Side-chain replacements in a minibinder against SixA

The target is the phosphohistidine phosphatase SixA from Oceanospirillaceae: MPRLFIFRHGTAVPGMDLDSDRPLTPLGEGEARSAGQWLAPLISADTRLVVSPYLRAQQTALALNTPCETEVWPGLTPSGDPSAVSEFLIEETRDVIVVSHLPLVGRLASLLVDGRALDQPWSPAEGWVLGGDVFAPGCMTVEQIWYPALGNTFGEASNH

The starting design is a 64-residue minibinder: QEELEELEKELEKELKPSFEKSKEYYIKILKSKGEFTEEIKKELEKYFEEAKKQLIEEYINGNF

A model of the two together, with the target as the first chain:
Amino acid sequence: MPRLFIFRHGTAVPGMDLDSDRPLTPLGEGEARSAGQWLAPLISADTRLVVSPYLRAQQTALALNTPCETEVWPGLTPSGDPSAVSEFLIEETRDVIVVSHLPLVGRLASLLVDGRALDQPWSPAEGWVLGGDVFAPGCMTVEQIWYPALGNTFGEASNH
Amino acid sequence: QEELEELEKELEKELKPSFEKSKEYYIKILKSKGEFTEEIKKELEKYFEEAKKQLIEEYINGNF
């Protein structure tokens, strides 16, 4: 049963002229590295990694430090259409990691789990694991959530 | 300033059902792992208040 790992980028520098060029802060890089340590036992080199072209998402994917080859897809930008993401993934049989932004990550999770693309809160570098036979609206369930603010069983505490 | 406060209040009101639903996902996961203590419950409430404020700010300012 394939899994979808949905990550929002880490904390980024605010208020730049070109939003797509906003980089991660040092805090954001650390958040992504911690998420990557949590993620490592759950994935393999066969896992598909799809990332927004925006700098902060690219930097987040790099800091996750996965064995996966990075695929860049413009459908994962903040204004992306969650239905288009579902269609992009509909025939996928591998595990997939997406690295994206609000509001898309929240709407995507809501669409896949509940069949409706409603807004969801989502912290920087927070990751959700969805499971299901197909990456389609209303066909998936939430299996895990990793968030840096609360710590996670597989997060910082287990790696010290 | 006061116009921003009113917009924030409107957005909070419209997003409330989504926040309550989102909270249910976290609680369900924590209970299934036997990790839903009173301590974690308080931290989760704090997390959601901060996440709600952050989401509203990001909507208004485009800081996604």
């Amino acid at each position: 049963m394939p899994r979808l790992f949905i990550f929002r980028h880490g904390t980024a520098v605010p208020g730049m002229d070109l939003d797509s060029d906003r980089p991660l802060t040092p805090l954001g890089e650390g958040e992504a590295r911690s998420a990557g340590q949590w993620l490592a036992p759950l994935i393999s080199a066969d896992t598909r990694l799809v990332v927004s072209p925006y700098l902060r998402a690219q930097q987040t994917a790099l800091a996750l430090n996965t064995p996966c080859e990075t695929e860049v897809w413009p459908g994962l930008t903040p204004s992306g259409d969650p239905s288009a993401v579902s269609e992009f993934l509909i025939e996928e049989t591998r595990d997939v990691i997406v690295v994206s932004h609000l509001p898309l990550v929240g709407r995507l999770a809501s669409l896949l789990v509940d069949g409706r693309a409603l807004d969801q809160p989502w912290s920087p570098a927070e990751g959700w694991v969805l499971g299901g036979d197909v990456f389609a609206p209303g066909c998936m369930t939430v299996e895990q959530i990793w968030y840096p603010a609360l710590g996670n069983t597989f997060g910082e505490a287990s790696n010290h | 300033q006061e116009e921003l406060e009113e917009l924030e209040k409107e957005l909070e009101k419209e997003l409330k059902p989504s926040f309550e639903k989102s909270k249910e996902y976290y609680i369900k996961i924590l209970k299934s792992k036997g990790e839903f203590t009173e301590e974690i419950k308080k931290e989760l409430e704090k997390y959601f208040e901060e996440a709600k404020k952050q989401l509203i700010e990001e909507y208004i300012n485009g800081n996604f």

Every structure here is modelled, and every effect on binding is a computational judgment of the interface, not a measurement.

The binder lays two helices against the target. On the first, Phe19 rests on target Pro121, Lys21 forms a salt bridge with target Asp114, and Tyr25, Tyr26 and Ile29 cover the strands around target Trp128, Val142 and Ile145. On the second, Tyr47 hydrogen-bonds to target Ser123 and Glu126, Phe48 meets target Pro121, and Glu58 pairs with target Arg8. The terminal Phe64 lies against target Leu102 and Pro103. This design begins as the current lead.

Trial 1 makes p.Phe19Leu + p.Leu44Tyr in the binder. There is reason to expect binding about as strong as the current lead's. Leu19 still rests on target Pro121, suggesting that an aliphatic side chain can stand in for the ring. On the second helix, Leu44 only grazes target Tyr147 and Leu150, and Tyr44 only grazes Tyr147. Neither replacement is kept.

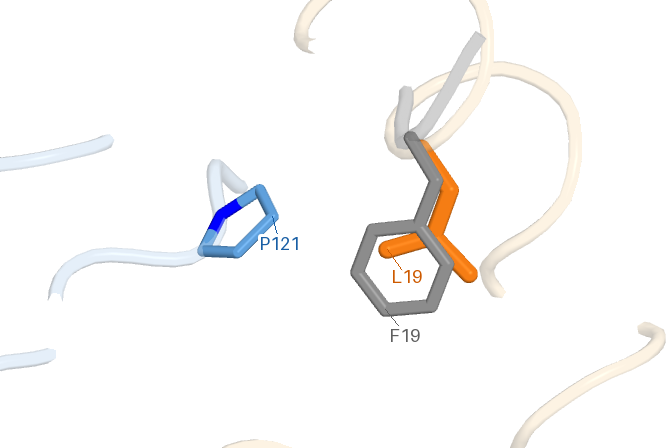
Binder p.Phe19Leu beside target Pro121, with the old side chain gray, the new one orange and the target blue. These views use one predicted model apiece and draw its polar contacts as dashes; a bond that most other predictions lack is treated as absent in the text.

Trial 2 is p.Ser18Asn + p.Tyr26His, both on the first helix. Predicted binding surpasses that of the current lead. Asn18 keeps serine's hydrogen bond to the backbone of target Asp119 and adds packing there. His26 stays against target Trp128, Ile145 and Tyr147 but hydrogen-bonds to Tyr147 instead of Glu126. The smaller polar ring may suit this site, though either replacement could be responsible. Both carry forward.

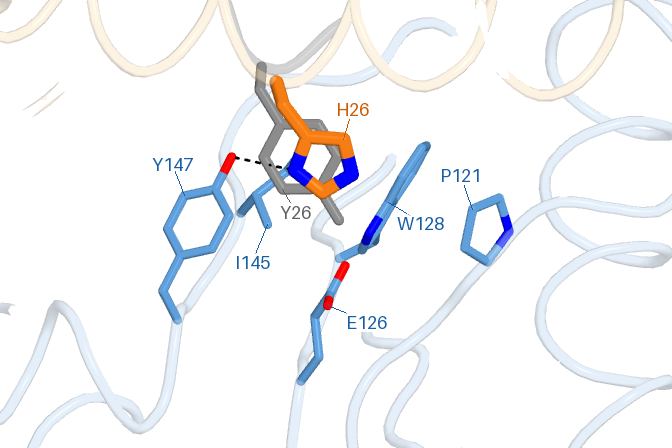
Binder p.Tyr26His among target Glu126, Trp128, Ile145 and Tyr147.

Trial 3 is p.Phe48Tyr, and its computed outcome is a greatly destabilized complex. Phe48 sits against target Pro121, whereas Tyr48 finds no lasting partner. Binder Ser22, His26 and Tyr47 also lose some packing. Burying a hydroxyl is costly unless it can hydrogen-bond, so this one may unsettle its neighborhood. Phe48 stays.

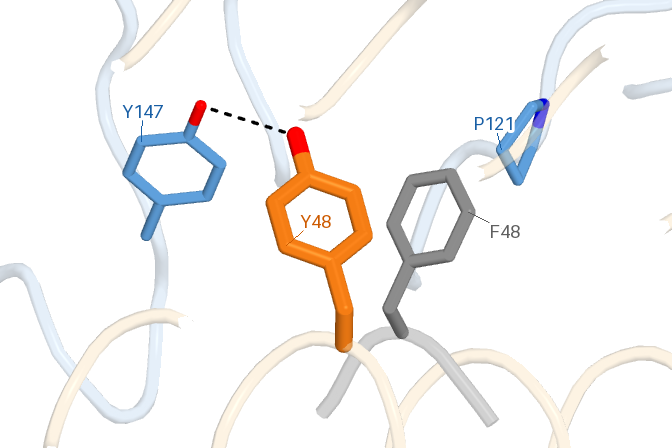
Binder p.Phe48Tyr with target Pro121 and Tyr147.

Trial 4 is p.Glu43Thr + p.Leu55His, on the second helix. The pair is expected to weaken binding. Thr43 firms up a marginal contact with target Leu150, but His55 keeps only Leu102 of the target patch that leucine covers, leaving Gln120 and Pro121. Binder Ser22 also loses its hydrogen bond to target Gln120. A polar ring at position 55 is a plausible cause, and the pair is dropped.

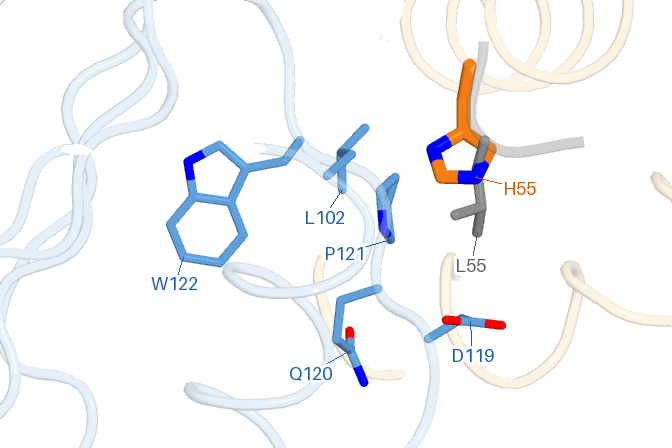
Binder p.Leu55His with target Leu102, Gln120 and Pro121.

Trial 5 is p.Lys52Ile + p.Asn63Tyr. Modelled binding trails that of the current lead. On the second helix, Ile52 gives up lysine's faint touch on target Pro121. In the binder's tail, neither Asn63 nor Tyr63 engages the target steadily. Binder Tyr47 loses contact with target Ala149, but these small shifts do not clearly explain the result. The current lead stands.

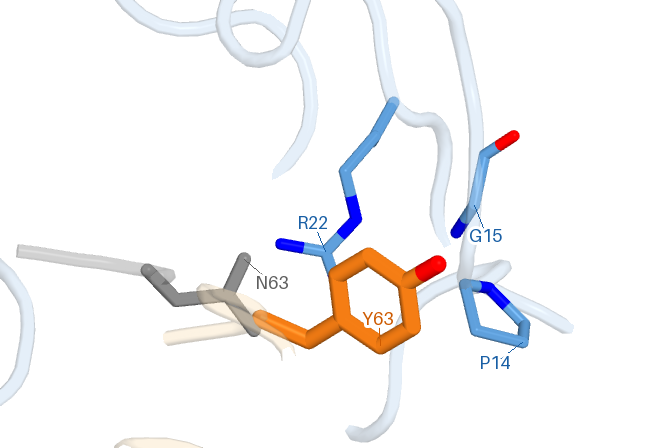
Binder p.Asn63Tyr near target Pro14, Gly15 and Arg22, with the old binder overlaid on the new pose.

Trial 6 is p.Asn63Glu, and the predicted outcome is a more stable complex. Where asparagine has no settled contact, Glu63 lies against target Pro14 and Arg22 and hydrogen-bonds to the backbone of target Gly15. Anchoring the tail to this loop apparently outweighs any repulsion from the nearby target Asp19. Glu63 joins the current lead.

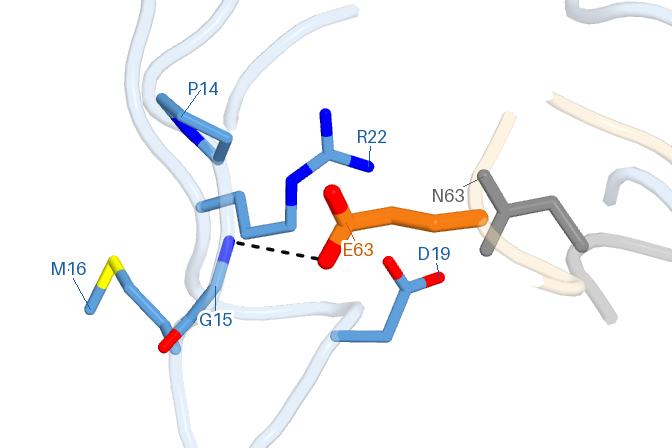
Binder p.Asn63Glu near target Pro14, Gly15, Asp19 and Arg22, with the old binder overlaid on the new pose.

Trial 7 is p.Tyr25Leu + p.Ala51Glu. There is reason to expect much weaker binding. The binder adopts a different pose, with Leu25 on target Pro121. Tyrosine's contacts with target Val113, Trp128 and Val142 are gone, as is its hydrogen bond to Asp114. On the second helix, Ala51 skims target Pro121 and Ser123, while Glu51 holds nothing steadily. Losing the ring, crowding a charge against the interface, or both could move the binder. Neither is kept.

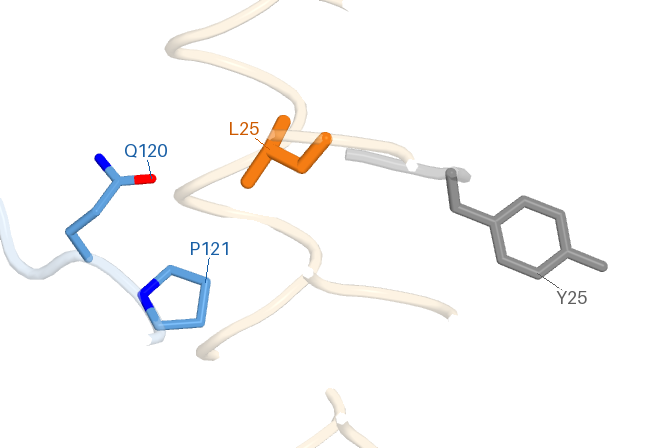
Binder p.Tyr25Leu with target Gln120 and Pro121, with the old binder overlaid on the new pose.

Trial 8 is p.Glu35Val, in the loop between the binder's helices. Predicted binding falls far behind that of the current lead. Glu35 has no stable target contact and Val35 merely brushes target Gly155, so local contacts do not explain the loss. Binder Ser22 and Leu55 lose packing with target Gln120, perhaps because a branched side chain reshapes the turn and shifts the helices. Glu35 stays.

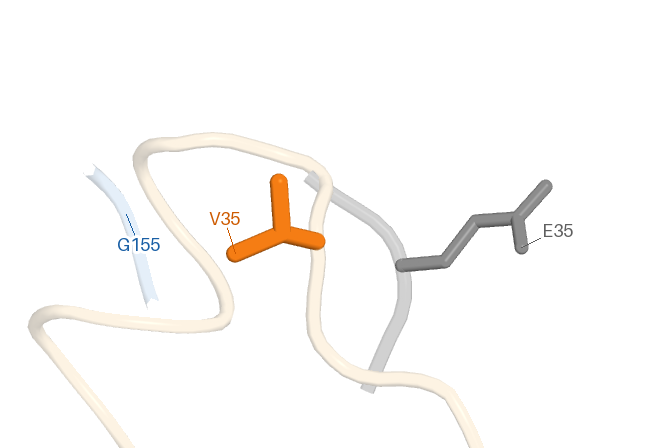
Binder p.Glu35Val near target Gly155.

Trial 9 is p.Glu43Ile + p.Glu58Gln, which is computed to destabilize the complex severely. Ile43 settles on target Leu150, where Glu43 only grazes target Phe154. Gln58 gives up the salt bridge to target Arg8 and retains just a light touch on it and Leu102. Losing the charge pair is the likelier cause, although the replacements are not tested separately. Both are discarded.

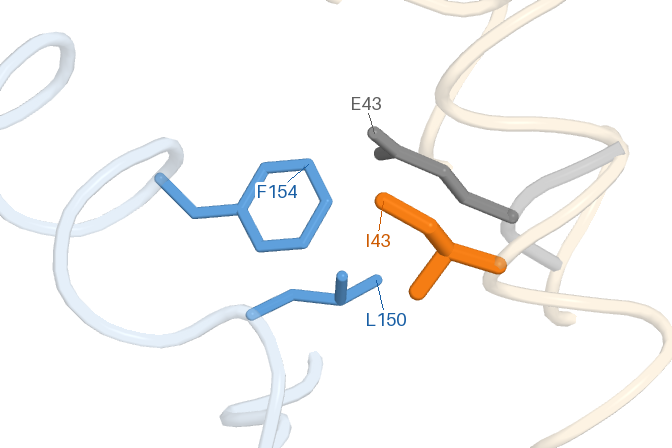
Binder p.Glu43Ile with target Leu150 and Phe154.

Trial 10 is p.Ser22Asn, on the first helix. It is expected to make binding much weaker. Like serine, Asn22 hydrogen-bonds to target Gln120, but it shifts its packing to target Pro121 and bonds to that residue's backbone. Meanwhile binder Phe48 leaves target Pro121, and binder Leu55 leaves target Leu102. The larger side chain seems to gain its hydrogen bond by displacing more valuable nonpolar contacts. Ser22 stays.

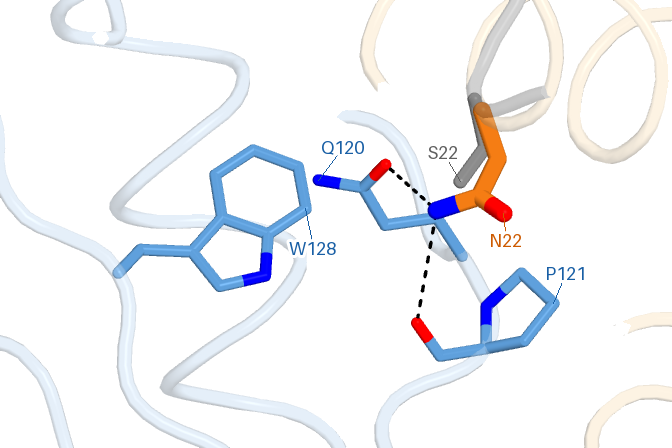
Binder p.Ser22Asn with target Gln120, Pro121 and Trp128.

Trial 11 is p.Ile29Val + p.Leu55Phe. Modelled binding exceeds that of the current lead. Val29 keeps isoleucine's contacts with target Val142, Gln144 and Ile145 and releases Glu143. Phe55 covers target Leu102, Gln120 and Pro121 as leucine does, perhaps more fully with its broad ring. Binder Tyr25 moves from target Val142 toward Ser110 and Gln120, while binder Tyr47 sheds some packing. The gain belongs to the pair, and both carry forward.

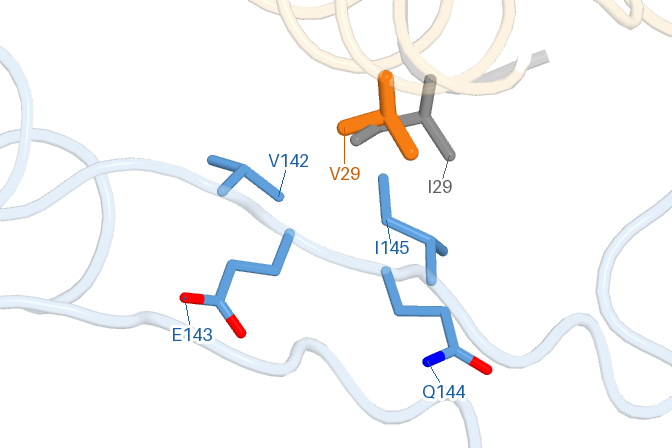
Binder p.Ile29Val along target Val142, Glu143, Gln144 and Ile145.

Trial 12 is p.Tyr25Trp + p.Phe55Leu, and the predicted outcome is a less stable complex. Trp25 touches the same target residues as tyrosine but lacks its hydrogen bond to Asp114. Leu55 keeps phenylalanine's partners with a smaller surface. Either difference could matter, and hydrogen bonds gained from binder Tyr59 to target Arg107 and Asp119 evidently do not compensate. The current lead is unchanged.

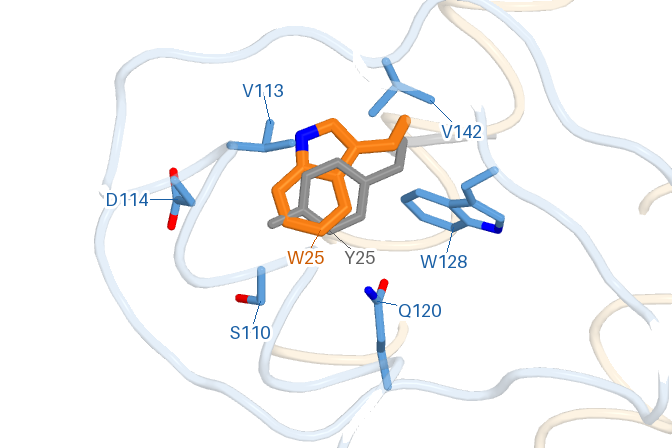
Binder p.Tyr25Trp among target Ser110, Val113, Asp114, Gln120 and Trp128.

Trial 13 is p.Glu43Leu + p.Tyr47Arg. There is reason to expect weaker binding. Arg47 lies along target Tyr147 and Leu150, losing tyrosine's hydrogen bonds to target Ser123 and Glu126 without forming a salt bridge in return. Leu43 trades glutamate's contact with target Phe154 for a glancing one with Thr153. The missing hydrogen bonds probably contribute, and neither replacement is kept.

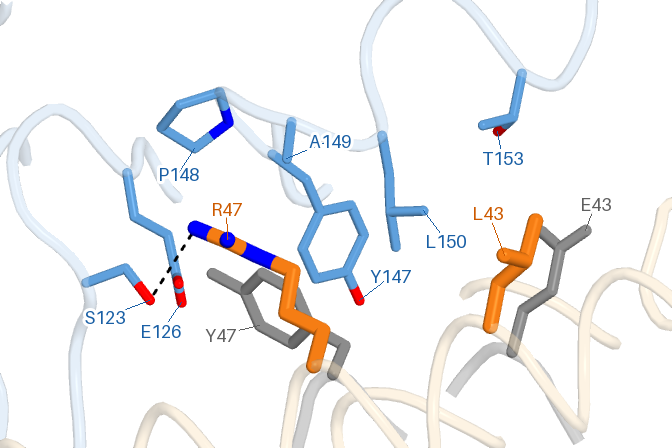
Binder p.Glu43Leu + p.Tyr47Arg with target Ser123, Glu126, Tyr147, Leu150 and Thr153.

Trial 14 is p.Lys33Ala, late in the first helix. Predicted binding resembles that of the current lead. Alanine removes lysine's hydrogen bond to target Thr153, while binder Glu63 gains a salt bridge with target Arg22 and nears the like-charged target Asp19. The lost bond may be worth little, or the changes may cancel. Lys33 stays.

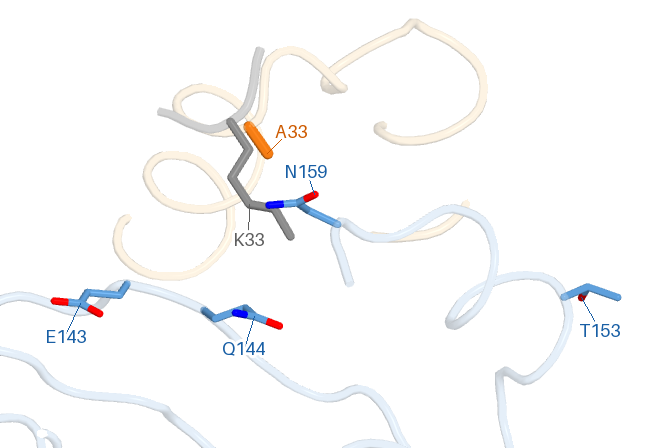
Binder p.Lys33Ala with target Glu143, Gln144, Thr153 and Asn159.

Trial 15 is p.Gln54Trp + p.Glu63Ser, which is computed to destabilize the complex. On the second helix, Trp54 meets target Arg8 in place of glutamine's partner, target Pro124. Ser63 scarcely reaches target Arg22 and loses glutamate's hold on target Pro14 and Gly15. A loosened tail would fit trial 6, though the bulky tryptophan may share the blame. Both are dropped.

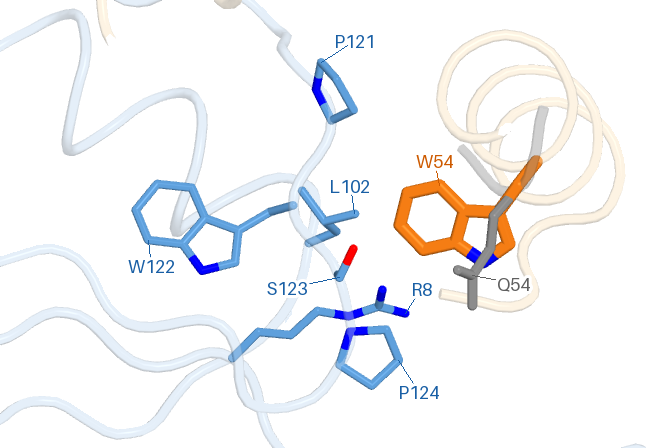
Binder p.Gln54Trp with target Arg8, Leu102 and Pro124.

Trial 16 is p.Phe48Ile + p.Phe64His. The pair is expected to weaken binding. Ile48 loses contact with target Pro121, as tyrosine does there. His64 remains on target Leu102 and Pro103, bonds to the backbone of Leu102, and moves its own backbone hydrogen bond from target Arg22 to His9. Binder Ser22 also lets go of target Gln120. Trial 3 points toward position 48 as a cause, without clearing His64. Neither is kept.

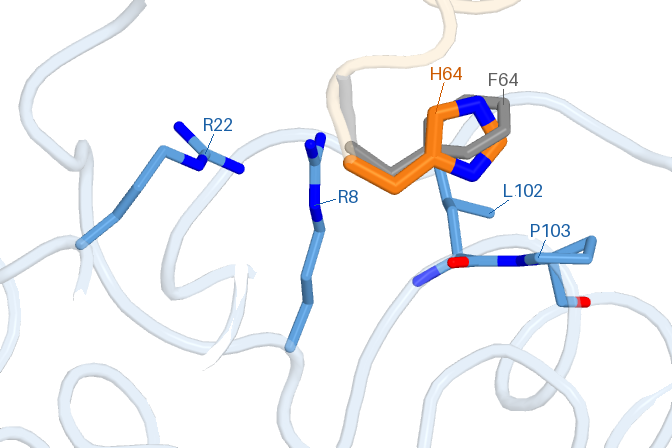
Binder p.Phe64His with target Arg8, Arg22, Leu102 and Pro103.

The best design is that of trial 11, carrying p.Ser18Asn + p.Tyr26His + p.Ile29Val + p.Leu55Phe + p.Asn63Glu. It is predicted to bind far better than the starting design, and its interface is modelled with confidence.

Its sequence is: QEELEELEKELEKELKPNFEKSKEYHIKVLKSKGEFTEEIKKELEKYFEEAKKQFIEEYINGEF

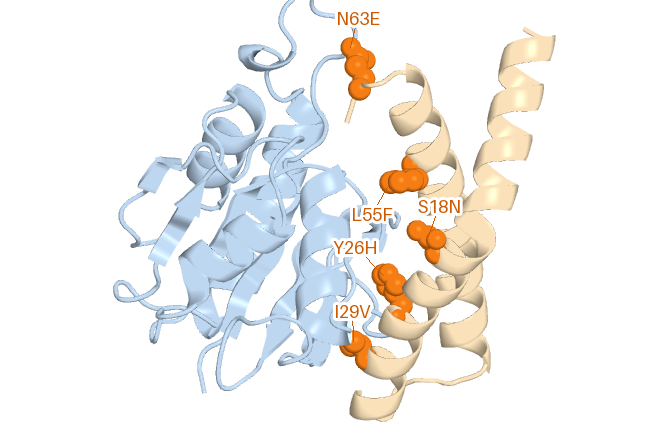
The final complex, with the target pale blue, the binder pale orange and side chains that differ from the start as orange spheres.

The predictions favor a binder that surrounds target Pro121 with nonpolar side chains: phenylalanine at 48, phenylalanine or apparently leucine at 19, and a hydrophobic residue at 55 that also reaches target Leu102. Beside them, position 22 does better as a small serine than as asparagine. Phe55 with Val29, and Asn18 with His26, are favored as pairs, with individual contributions unresolved.

Around this center, the favored designs keep Tyr25 bonded to target Asp114, Tyr47 bonded to target Ser123 and Glu126, and Glu58 paired with target Arg8, though the evidence for each comes from paired replacements. In the tail, glutamate at 63 is favored on its own, holding the target loop at Pro14, Gly15 and Arg22, while Phe64 covers target Leu102 and Pro103. Binder Lys33 appears dispensable.

The predictions argue against a hydroxyl on the ring at binder position 48, valine in the turn at 35 and, less certainly, a polar ring at 55. No variant replacing binder Glu43 comes out ahead, but each carries a second change. A new contact is not favored for its own sake when it comes with lost packing around target Gln120 and Pro121.